Target, an Rpn family recombination-promoting nuclease/putative transposase from the Klebsiella/Raoultella group (possibly a single domain of it): DDELRASHSDILYSLQTQAGEGYIYLLIEHQSSADRHMAFRLMRYAIAAMQRHLDKGHTQLPLVIPLLFYHGRVSPWPYPMCWLAGFADPDIARRIYGEDFPLINITSTP

Starting design, an 81-residue minibinder: ERIERDFPLDVSSADLERMAQTLYDRLALVGPDSLEIKPISDDVVRVRARQQGWAMIIRFIRDGDRLRDEFANGPDGELSQ

The predicted pose of the binder on its target:
């Protein structure tokens, strides 16, 4: 059953870039149904790779290139591959996550 | 570092070329000093990136009815293949 359910394989490959060490997150999906939130899943894994990079002591976030190679039961792929398209209002999501997060600094009191 | 992986996927030569070309196009965004894609045969396509004496190589390989990928990175002079 596990052999029939080995539906994906993922790996993080490292390389040097002009901005320092970067990564390729390569996901190969085999015999799977289409996940409507695949783009978010890729983004989640890219962020995890960014976090591990910082945990190694680097001070800047690395570039992480997610790629999906899909060989499964669905063709053509029916869902958007931009993660922001998964929100109910993608235009608002672009503003929330793409603009500065608000900061209200209340620590300085006489 | 070297990694080899194997998958039960029967892919075409055109699939290999599309996989390699997609990786190449995305790597071009990050701007390595050099970036190469080479169809070595109908069954093997190689992508190589070089930056400041460091190289990364990925080969996509059709091996019968299986797909393999091979990854290596390291100092450029040590990754001849």
């Amino acid at each position: 059953d596990d052999e029939l359910r080995a539906s994906h394989s993922d790996i993080l490959y490292s390389l040097q870039t002009q901005a320092g060490e970067g990564y390729i997150y390569l996901l190969i999906e085999h015999q799977s149904s289409a996940d409507r939130h695949m783009a978010f899943r890729l983004m989640r894994y890219a962020i995890a790779a960014m976090q591990r990079h910082l945990d190694k002591g680097h001070t800047q976030l690395p570039l992480v290139i997610p790629l999906l190679f899909y060989h499964g039961r669905v063709s053509p792929w029916p869902y958007p591959m931009c993660w922001l398209a998964g929100f109910a209002d993608p235009d608002i999501a672009r503003r929330i996550y793409g603009e500065d997060f608000p900061l209200i600094n209340i620590t300085s009191t006489p | 570092e070297r990694i080899e992986r194997d998958f039960p996927l029967d892919v075409s030569s055109a699939d290999l070329e599309r996989m390699a070309q997609t990786l190449y196009d995305r790597l071009a965004l990050v701007g390595p000093d050099s970036l190469e894609i080479k169809p070595i045969s109908d069954d093997v396509v190689r992508v190589r990136a070089r930056q400041q004496g460091w190289a990364m190589i990925i080969r996509f390989i059709r091996d019968g009815d299986r797909l393999r990928d091979e990854f290596a990175n390291g100092p450029d002079g040590e990754l001849s293949q």

The site lay mostly on the target's strands. The binder's first helix covered a hydrophobic patch of target residues I24, L63, I65, L67 and F69. Its first strand and the following loop ran past target S9, I11, I28, H30 and H71, while its later strands met the target stretch from Y13 to Q18. All structures and outcomes here were computed from predictions of the binding interface, and none was measured.

## Trial 1: A49H

The A49H variant was predicted to be a far worse binder than the current lead, at this point the starting design. Binder A49, on strand 3, had only grazed target L15, and with histidine there the binder could not be placed reliably. A bulky, polar ring may not fit beside that leucine, though there were no new contacts to confirm this. The mutation was dropped.

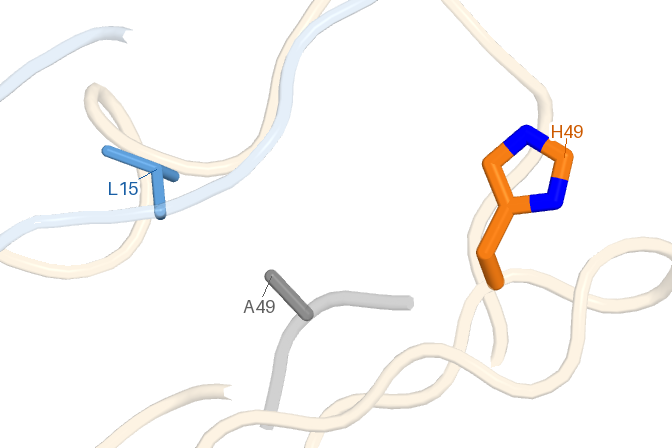
A49H overlaid on the earlier design's pose near target L15, with the old side chain in gray, the new one in orange and target residues in blue. Throughout, dashed lines are the polar contacts of just the one model drawn; a bond that most other predictions lack is treated as absent in the text.

## Trial 2: M19V+R26V+V30Y

With M19V+R26V+V30Y, modelled binding dropped. All three mutations sat on the binder's first helix. V19 still met target F69, and V26 reached target I24 and L67 as well as the I65 that arginine had touched. Y30 kept valine's contacts with target T17, L63 and I65, spread onto L15, G22, Y23 and I24, and hydrogen-bonded to the target backbone at Y23 and L63.

The binder also shifted, taking its I3 off target I11 and Y13 and breaking the hydrogen bond from its R5 to target S9. The gains along the helix apparently came at the expense of strand 1, and the lead stayed as it was.

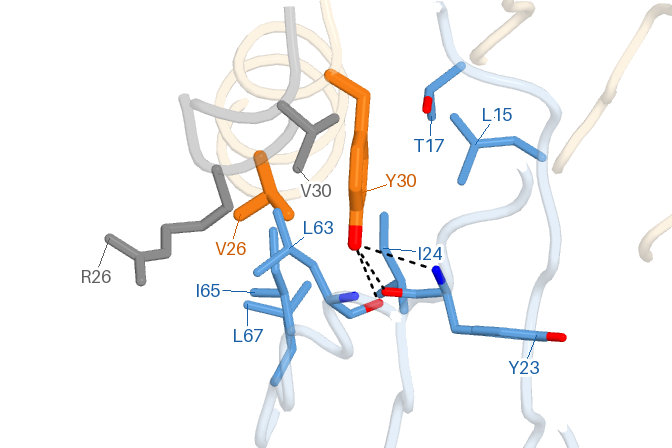
V30Y and R26V with target L15, T17, Y23, I24, L63, I65 and L67.

## Trial 3: F7E+G31A+N73M

F7E+G31A+N73M gave a large loss in predicted affinity. In the lead, F7 on strand 1 rested against target S9 and I28, the backbone of loop residue G31 hydrogen-bonded to target Q18, and N73 on strand 5 bonded to target S14. The variant had no dependable binding arrangement and was discarded. A charge beside a hydrophobic residue, a less flexible loop and the loss of a hydrogen-bonding amide were all plausible causes that this trial could not separate.

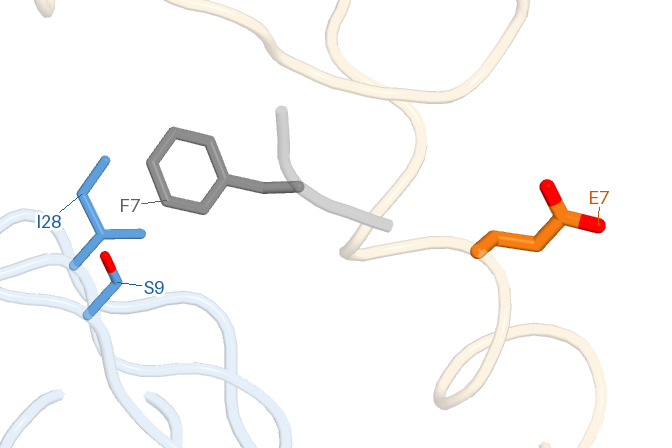
F7E overlaid on the earlier design's pose, with target S9 and I28.

## Trial 4: F71N

In predicted binding, the F71N variant was severely impaired. Binder F71, on strand 5, had packed against target Y13. Asparagine still touched that ring, but a small amide probably made a poor substitute for a broad aromatic face. Binder V30 also lost target L63 and I65, a change that the local contacts did not explain. Phenylalanine was retained.

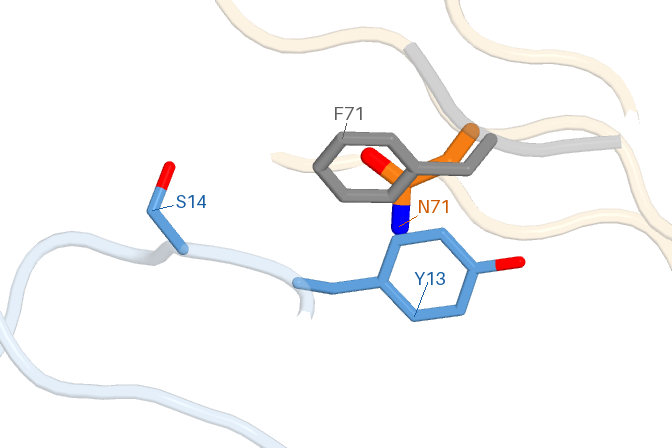
F71N with target Y13 and S14.

## Trial 5: F71I

The F71I variant was computed to be a worse binder than the current lead. Isoleucine kept the contact with target Y13 and added I11, while binder T22 and M56 picked up target F69 and I24, respectively. However, binder I58 came off target Y13, and hydrogen bonds were lost from binder D69 to target Y13 and from binder N73 to the target S14 side chain. A branched hydrophobe seemed to serve better than asparagine, yet to support its neighbors less well than a flat ring. It was not kept.

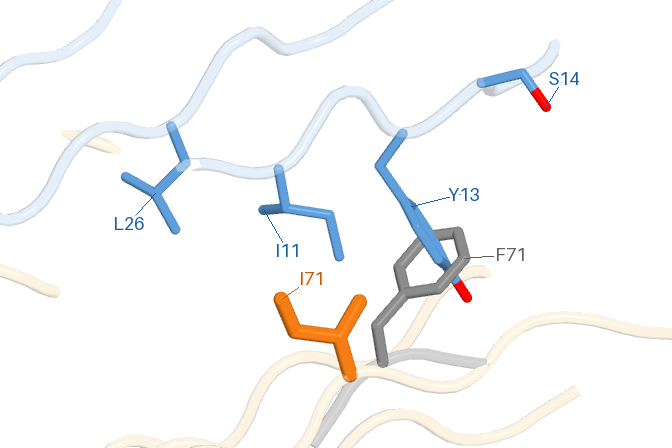
F71I with target I11, Y13, S14 and L26.

## Trial 6: I3L+R5Q+D69E

When I3L+R5Q+D69E was tried, modelled binding fell steeply. On strand 1, binder I3 had covered target I11 and Y13, and binder R5 had touched I11 and hydrogen-bonded to target S9 and Y13. Now L3 only brushed the target's own R5, and Q5 made no lasting contact. On strand 5, D69E exchanged a bond to target Y13 for one to target H30, and lay against I11 and H30.

The binder moved, with its F7 leaving target S9 and I28 and its L9 leaving target H30. The release of strand 1 likely explained the result, although no single mutation could be blamed. The set was rejected.

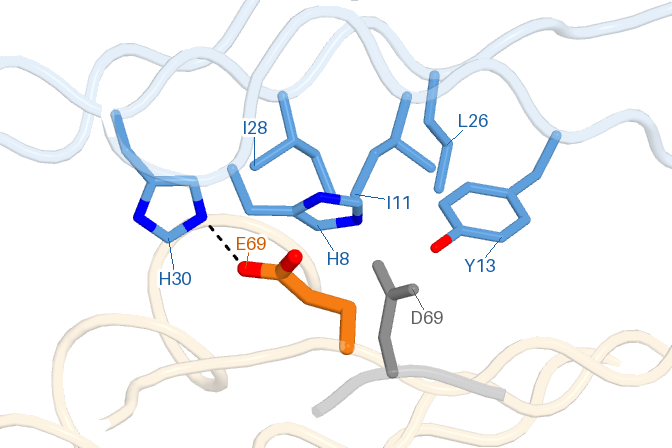
D69E with target H8, I11, Y13, L26, I28 and H30.

## Trial 7: L23V+F71L+N73T

L23V+F71L+N73T led to a large loss in predicted affinity. On the helix, L23V kept target L67 but traded I24 for F69. On strand 5, L71 still met target Y13, whereas T73 scarcely reached target S14, to which asparagine had hydrogen-bonded. The binder settled differently and made new contacts elsewhere, but its I3 lost target I11 and its F7 lost target S9 and I28. As in trial 2, added packing did not appear to make up for a loosened strand 1, and the lead stood.

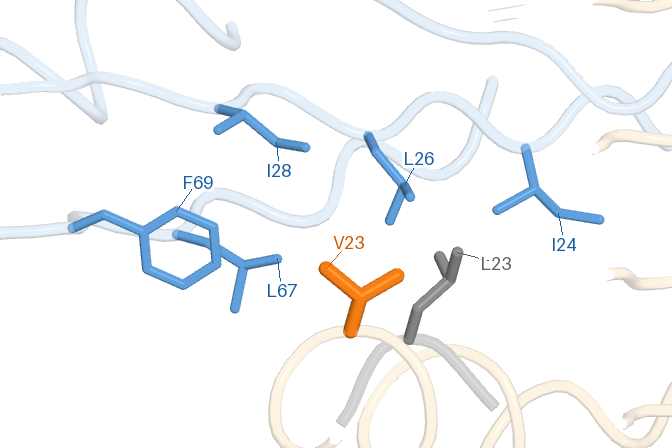
L23V with target I24, L26, I28, L67 and F69.

## Trial 8: L23I+Q51M+M56Q

Binding of the L23I+Q51M+M56Q variant was predicted to be impaired. M51 on strand 3 lay along target Q16, T17 and Q18 as glutamine had. Q56 on strand 4 still touched target L15, though it now set a polar group against a hydrophobic one. On the helix, I23 met target F69 in place of I24 and L67.

Binder F7 gained target I11, but binder I3 lost I11 and Y13, and R5 lost its bond to target S9. Both beta-branched replacements at binder position 23 had now come off target I24, suggesting that leucine's shape fitted better, though neither was tested alone. Nothing was carried forward.

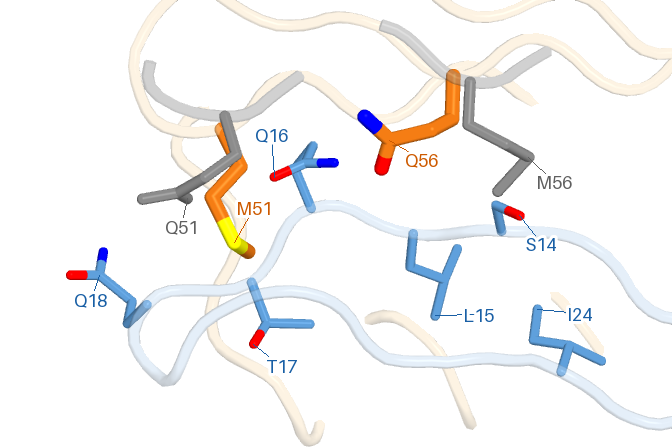
Q51M and M56Q with target S14, L15, Q16, T17, Q18 and I24.

## Trial 9: F7L

The F7L variant was predicted to be about as good a binder as the current lead. Leucine covered target S9 and I28 just as phenylalanine had, so this strand 1 position seemed to need hydrophobic bulk more than a ring. Binder R5 gained a bond to the target S9 backbone and a contact with I28, and binder F60 reached target L26. These additions brought no clear benefit, and the lead was unchanged.

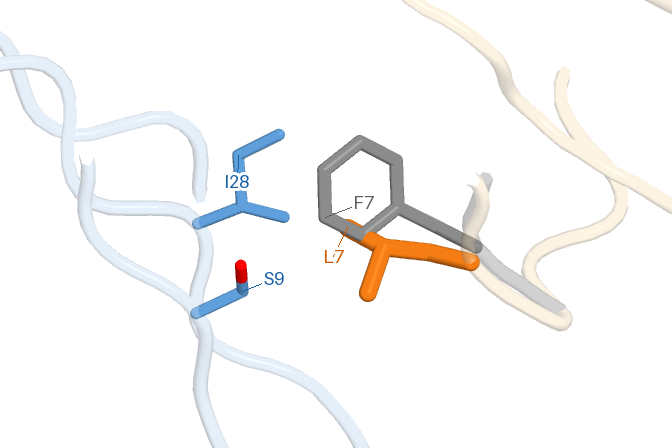
F7L with target S9 and I28.

## Trial 10: M19Q

With M19Q, modelled binding dropped sharply. Binder M19, on the helix, had leaned on target F69, and the variant yielded no trustworthy placement on the target. Glutamine is close to methionine in length, so the likely problem was the cost of burying a polar amide against the hydrophobic patch. Methionine stayed.

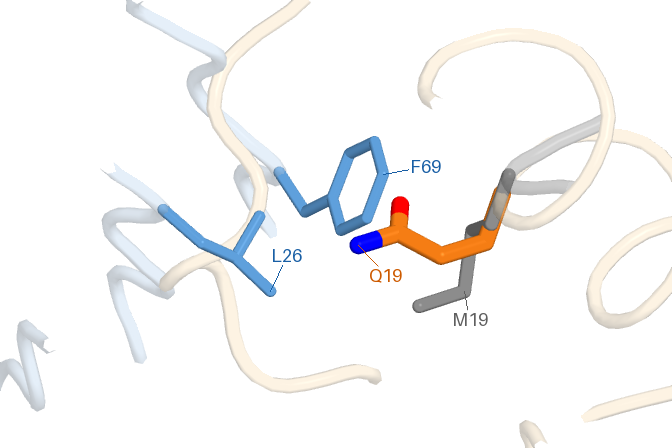
M19Q overlaid on the earlier design's pose, with target L26 and F69.

## Trial 11: W54G+N73S+S80P

W54G+N73S+S80P produced a loss in predicted affinity. Removing the tryptophan from strand 4 ended its contact with target Q16, and the shorter S73 only skimmed target S14, without asparagine's hydrogen bonds. Binder loop position 80 had no consistent target contact before or after. Elsewhere, binder T22 and M56 gained target F69 and I24, while V30 lost target I65. Thinner coverage of target S14 and Q16 was a reasonable explanation, though glycine or proline might also have disturbed the fold. The variant was set aside.

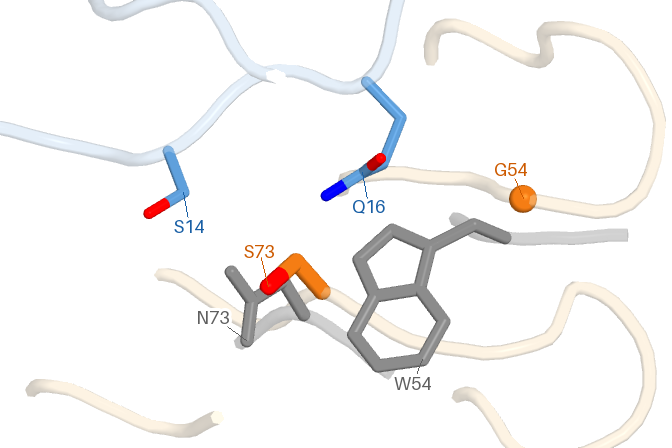
N73S and W54G with target S14 and Q16.

## Trial 12: F71Y

In predicted binding, the F71Y variant was improved. Tyrosine preserved the ring contact with target Y13 and added hydrogen bonds to both the backbone and the side chain of target S14. Binder N73 gave up its own bond to that backbone. Since the only chemical addition was a hydroxyl, the gain probably came from reaching a polar partner while keeping the aromatic packing that asparagine and isoleucine could not supply. This variant became the current lead.

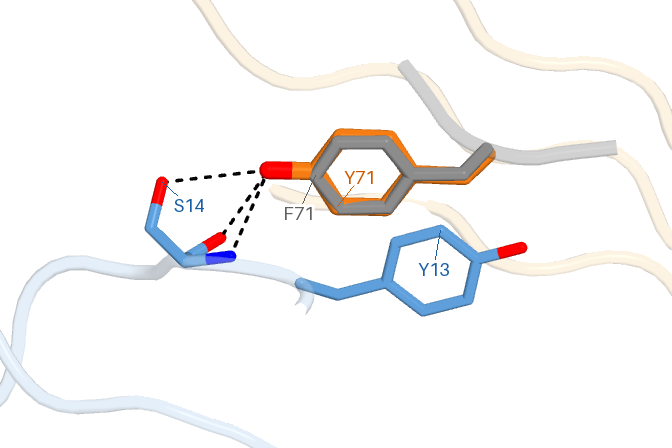
F71Y with target Y13 and S14.

## Trial 13: L9I+Q51M+Y71F

The L9I+Q51M+Y71F variant was computed to be a far worse binder than the current lead. Loop residue I9 kept leucine's contacts with target H30 and H71, and M51 kept glutamine's with target Q16, T17 and Q18. Returning to F71 preserved packing with target Y13 but removed the hydroxyl's bonds to S14.

Binder N73 regained the target S14 backbone, M56 gained target I24, and V30 lost target I65. Given trial 12, the missing hydroxyl probably contributed, though the other mutations may have added to the loss. The F71Y lead was retained.

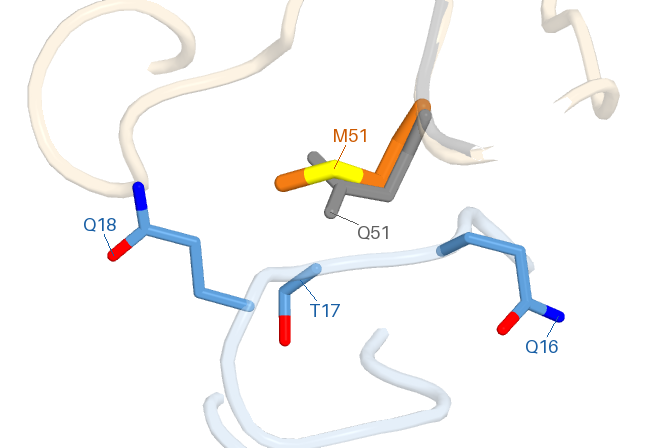
Q51M with target Q16, T17 and Q18.

## Trial 14: R5M+P8L+D69L

When R5M+P8L+D69L was tried, modelled binding held roughly steady. Binder M5 stayed against target I11 but lacked arginine's hydrogen bonds to target S9 and Y13. In the loop, P8L reduced packing and a backbone bond with target H30 to a glancing contact. D69L lost its bond to target Y13 and only brushed Y13, L26 and I28.

The contacts did not explain why these losses cost so little. Those polar groups may have been nearly as well satisfied by water as by the target. The mutations were not adopted.

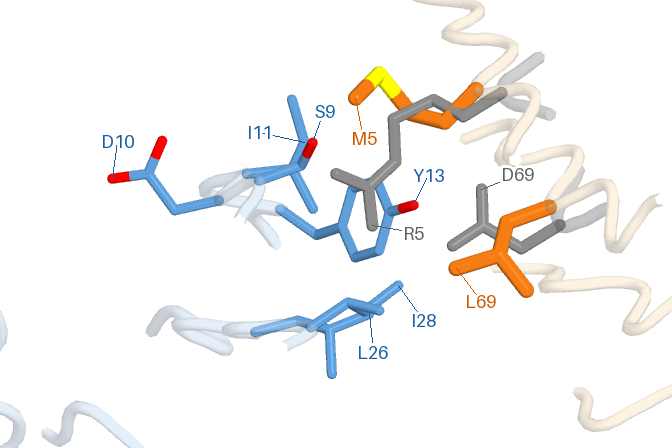
R5M and D69L with target S9, D10, I11, Y13, L26 and I28.

## Trial 15: F7L+L9I+D69E

F7L+L9I+D69E gave a gain in predicted affinity. Binder L7 still covered target S9 and I28, and I9 still covered target H30 and H71. E69 kept aspartate's hydrogen bond to target Y13 and also packed against that residue, plausibly through its extra methylene.

No one mutation could be credited. F7L had been neutral alone on the earlier lead, and L9I and D69E had each appeared in a set that fared far worse, so the accompanying residues evidently mattered. All three were carried forward into the current lead.

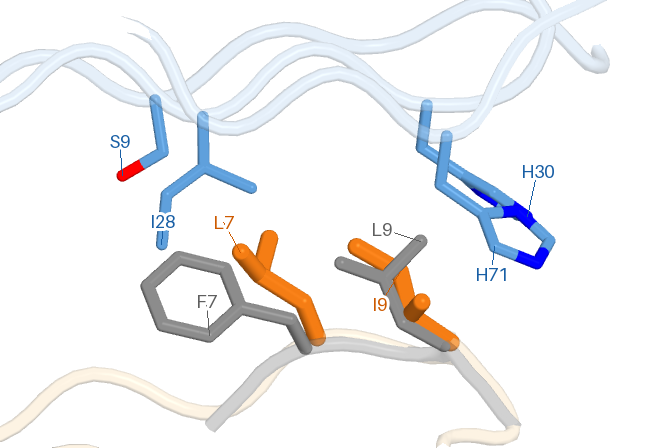
L9I and F7L with target S9, I28, H30 and H71.

## Trial 16: I9Y+D10S+F60M

Binding of the I9Y+D10S+F60M variant was predicted to be impaired. In the binder loop, Y9 added target I28 to the existing H30 and H71 contacts, and S10 made a backbone hydrogen bond to target H71, which aspartate had hardly touched. On strand 4, F60M kept target F69 but lost L26. Binder R5 also lost its bonds to the target backbone at S9 and L26, along with its contact with I28. The larger tyrosine may have crowded R5 away, and methionine may have filled less space than the ring. The lead was kept.

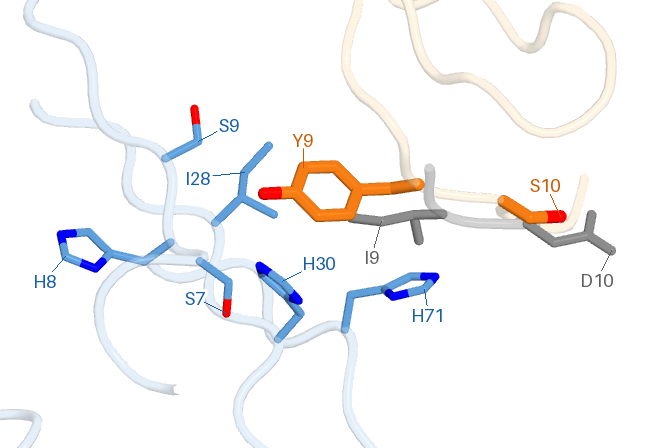
I9Y and D10S with target S7, H8, S9, I28, H30 and H71.

## Final design

The best design overall came from trial 15 and carried F7L+L9I+D69E+F71Y: ERIERDLPIDVSSADLERMAQTLYDRLALVGPDSLEIKPISDDVVRVRARQQGWAMIIRFIRDGDRLREEYANGPDGELSQ

It was predicted to bind far better than the starting design, and its interface was modelled with confidence.

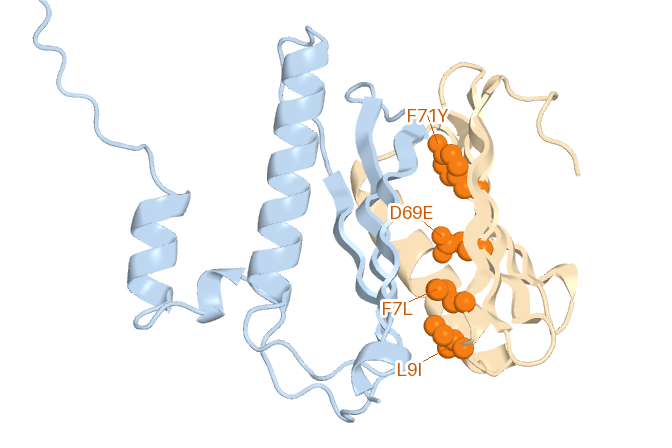
The whole final complex, with the target in pale blue, the binder in pale orange and the side chains that differ from the start as orange spheres.

## What this target wants from a binder

At target Y13 and S14, the predictions favored a ring that could also hydrogen-bond. Tyrosine at binder position 71 was the best-supported choice, ahead of phenylalanine, with isoleucine worse and asparagine far worse. Around it, the best design had E69 and I58 against target Y13, N73 bonded to target S14, and M56, W54 and Q51 along target L15 to T17.

Over the target's hydrophobic patch, the predictions favored nonpolar side chains, supplied by binder M19, L23, L27, V30 and F60. Toward target I11, I28, H30 and H71, medium-sized hydrophobes at binder positions 3, 7 and 9 served well. Binder R5 made hydrogen bonds there, although methionine was tolerated in one combination.

The clearest things to avoid were a polar residue at binder position 19, histidine in place of the small A49, and loss of the ring at 71. Evidence from combined mutations also weighed against a charge at 7, beta-branching at 23, tyrosine at 9 or 30, and shortening W54 or N73. Variants that gained contacts elsewhere while strand 1 lost its hold were consistently predicted to bind less well.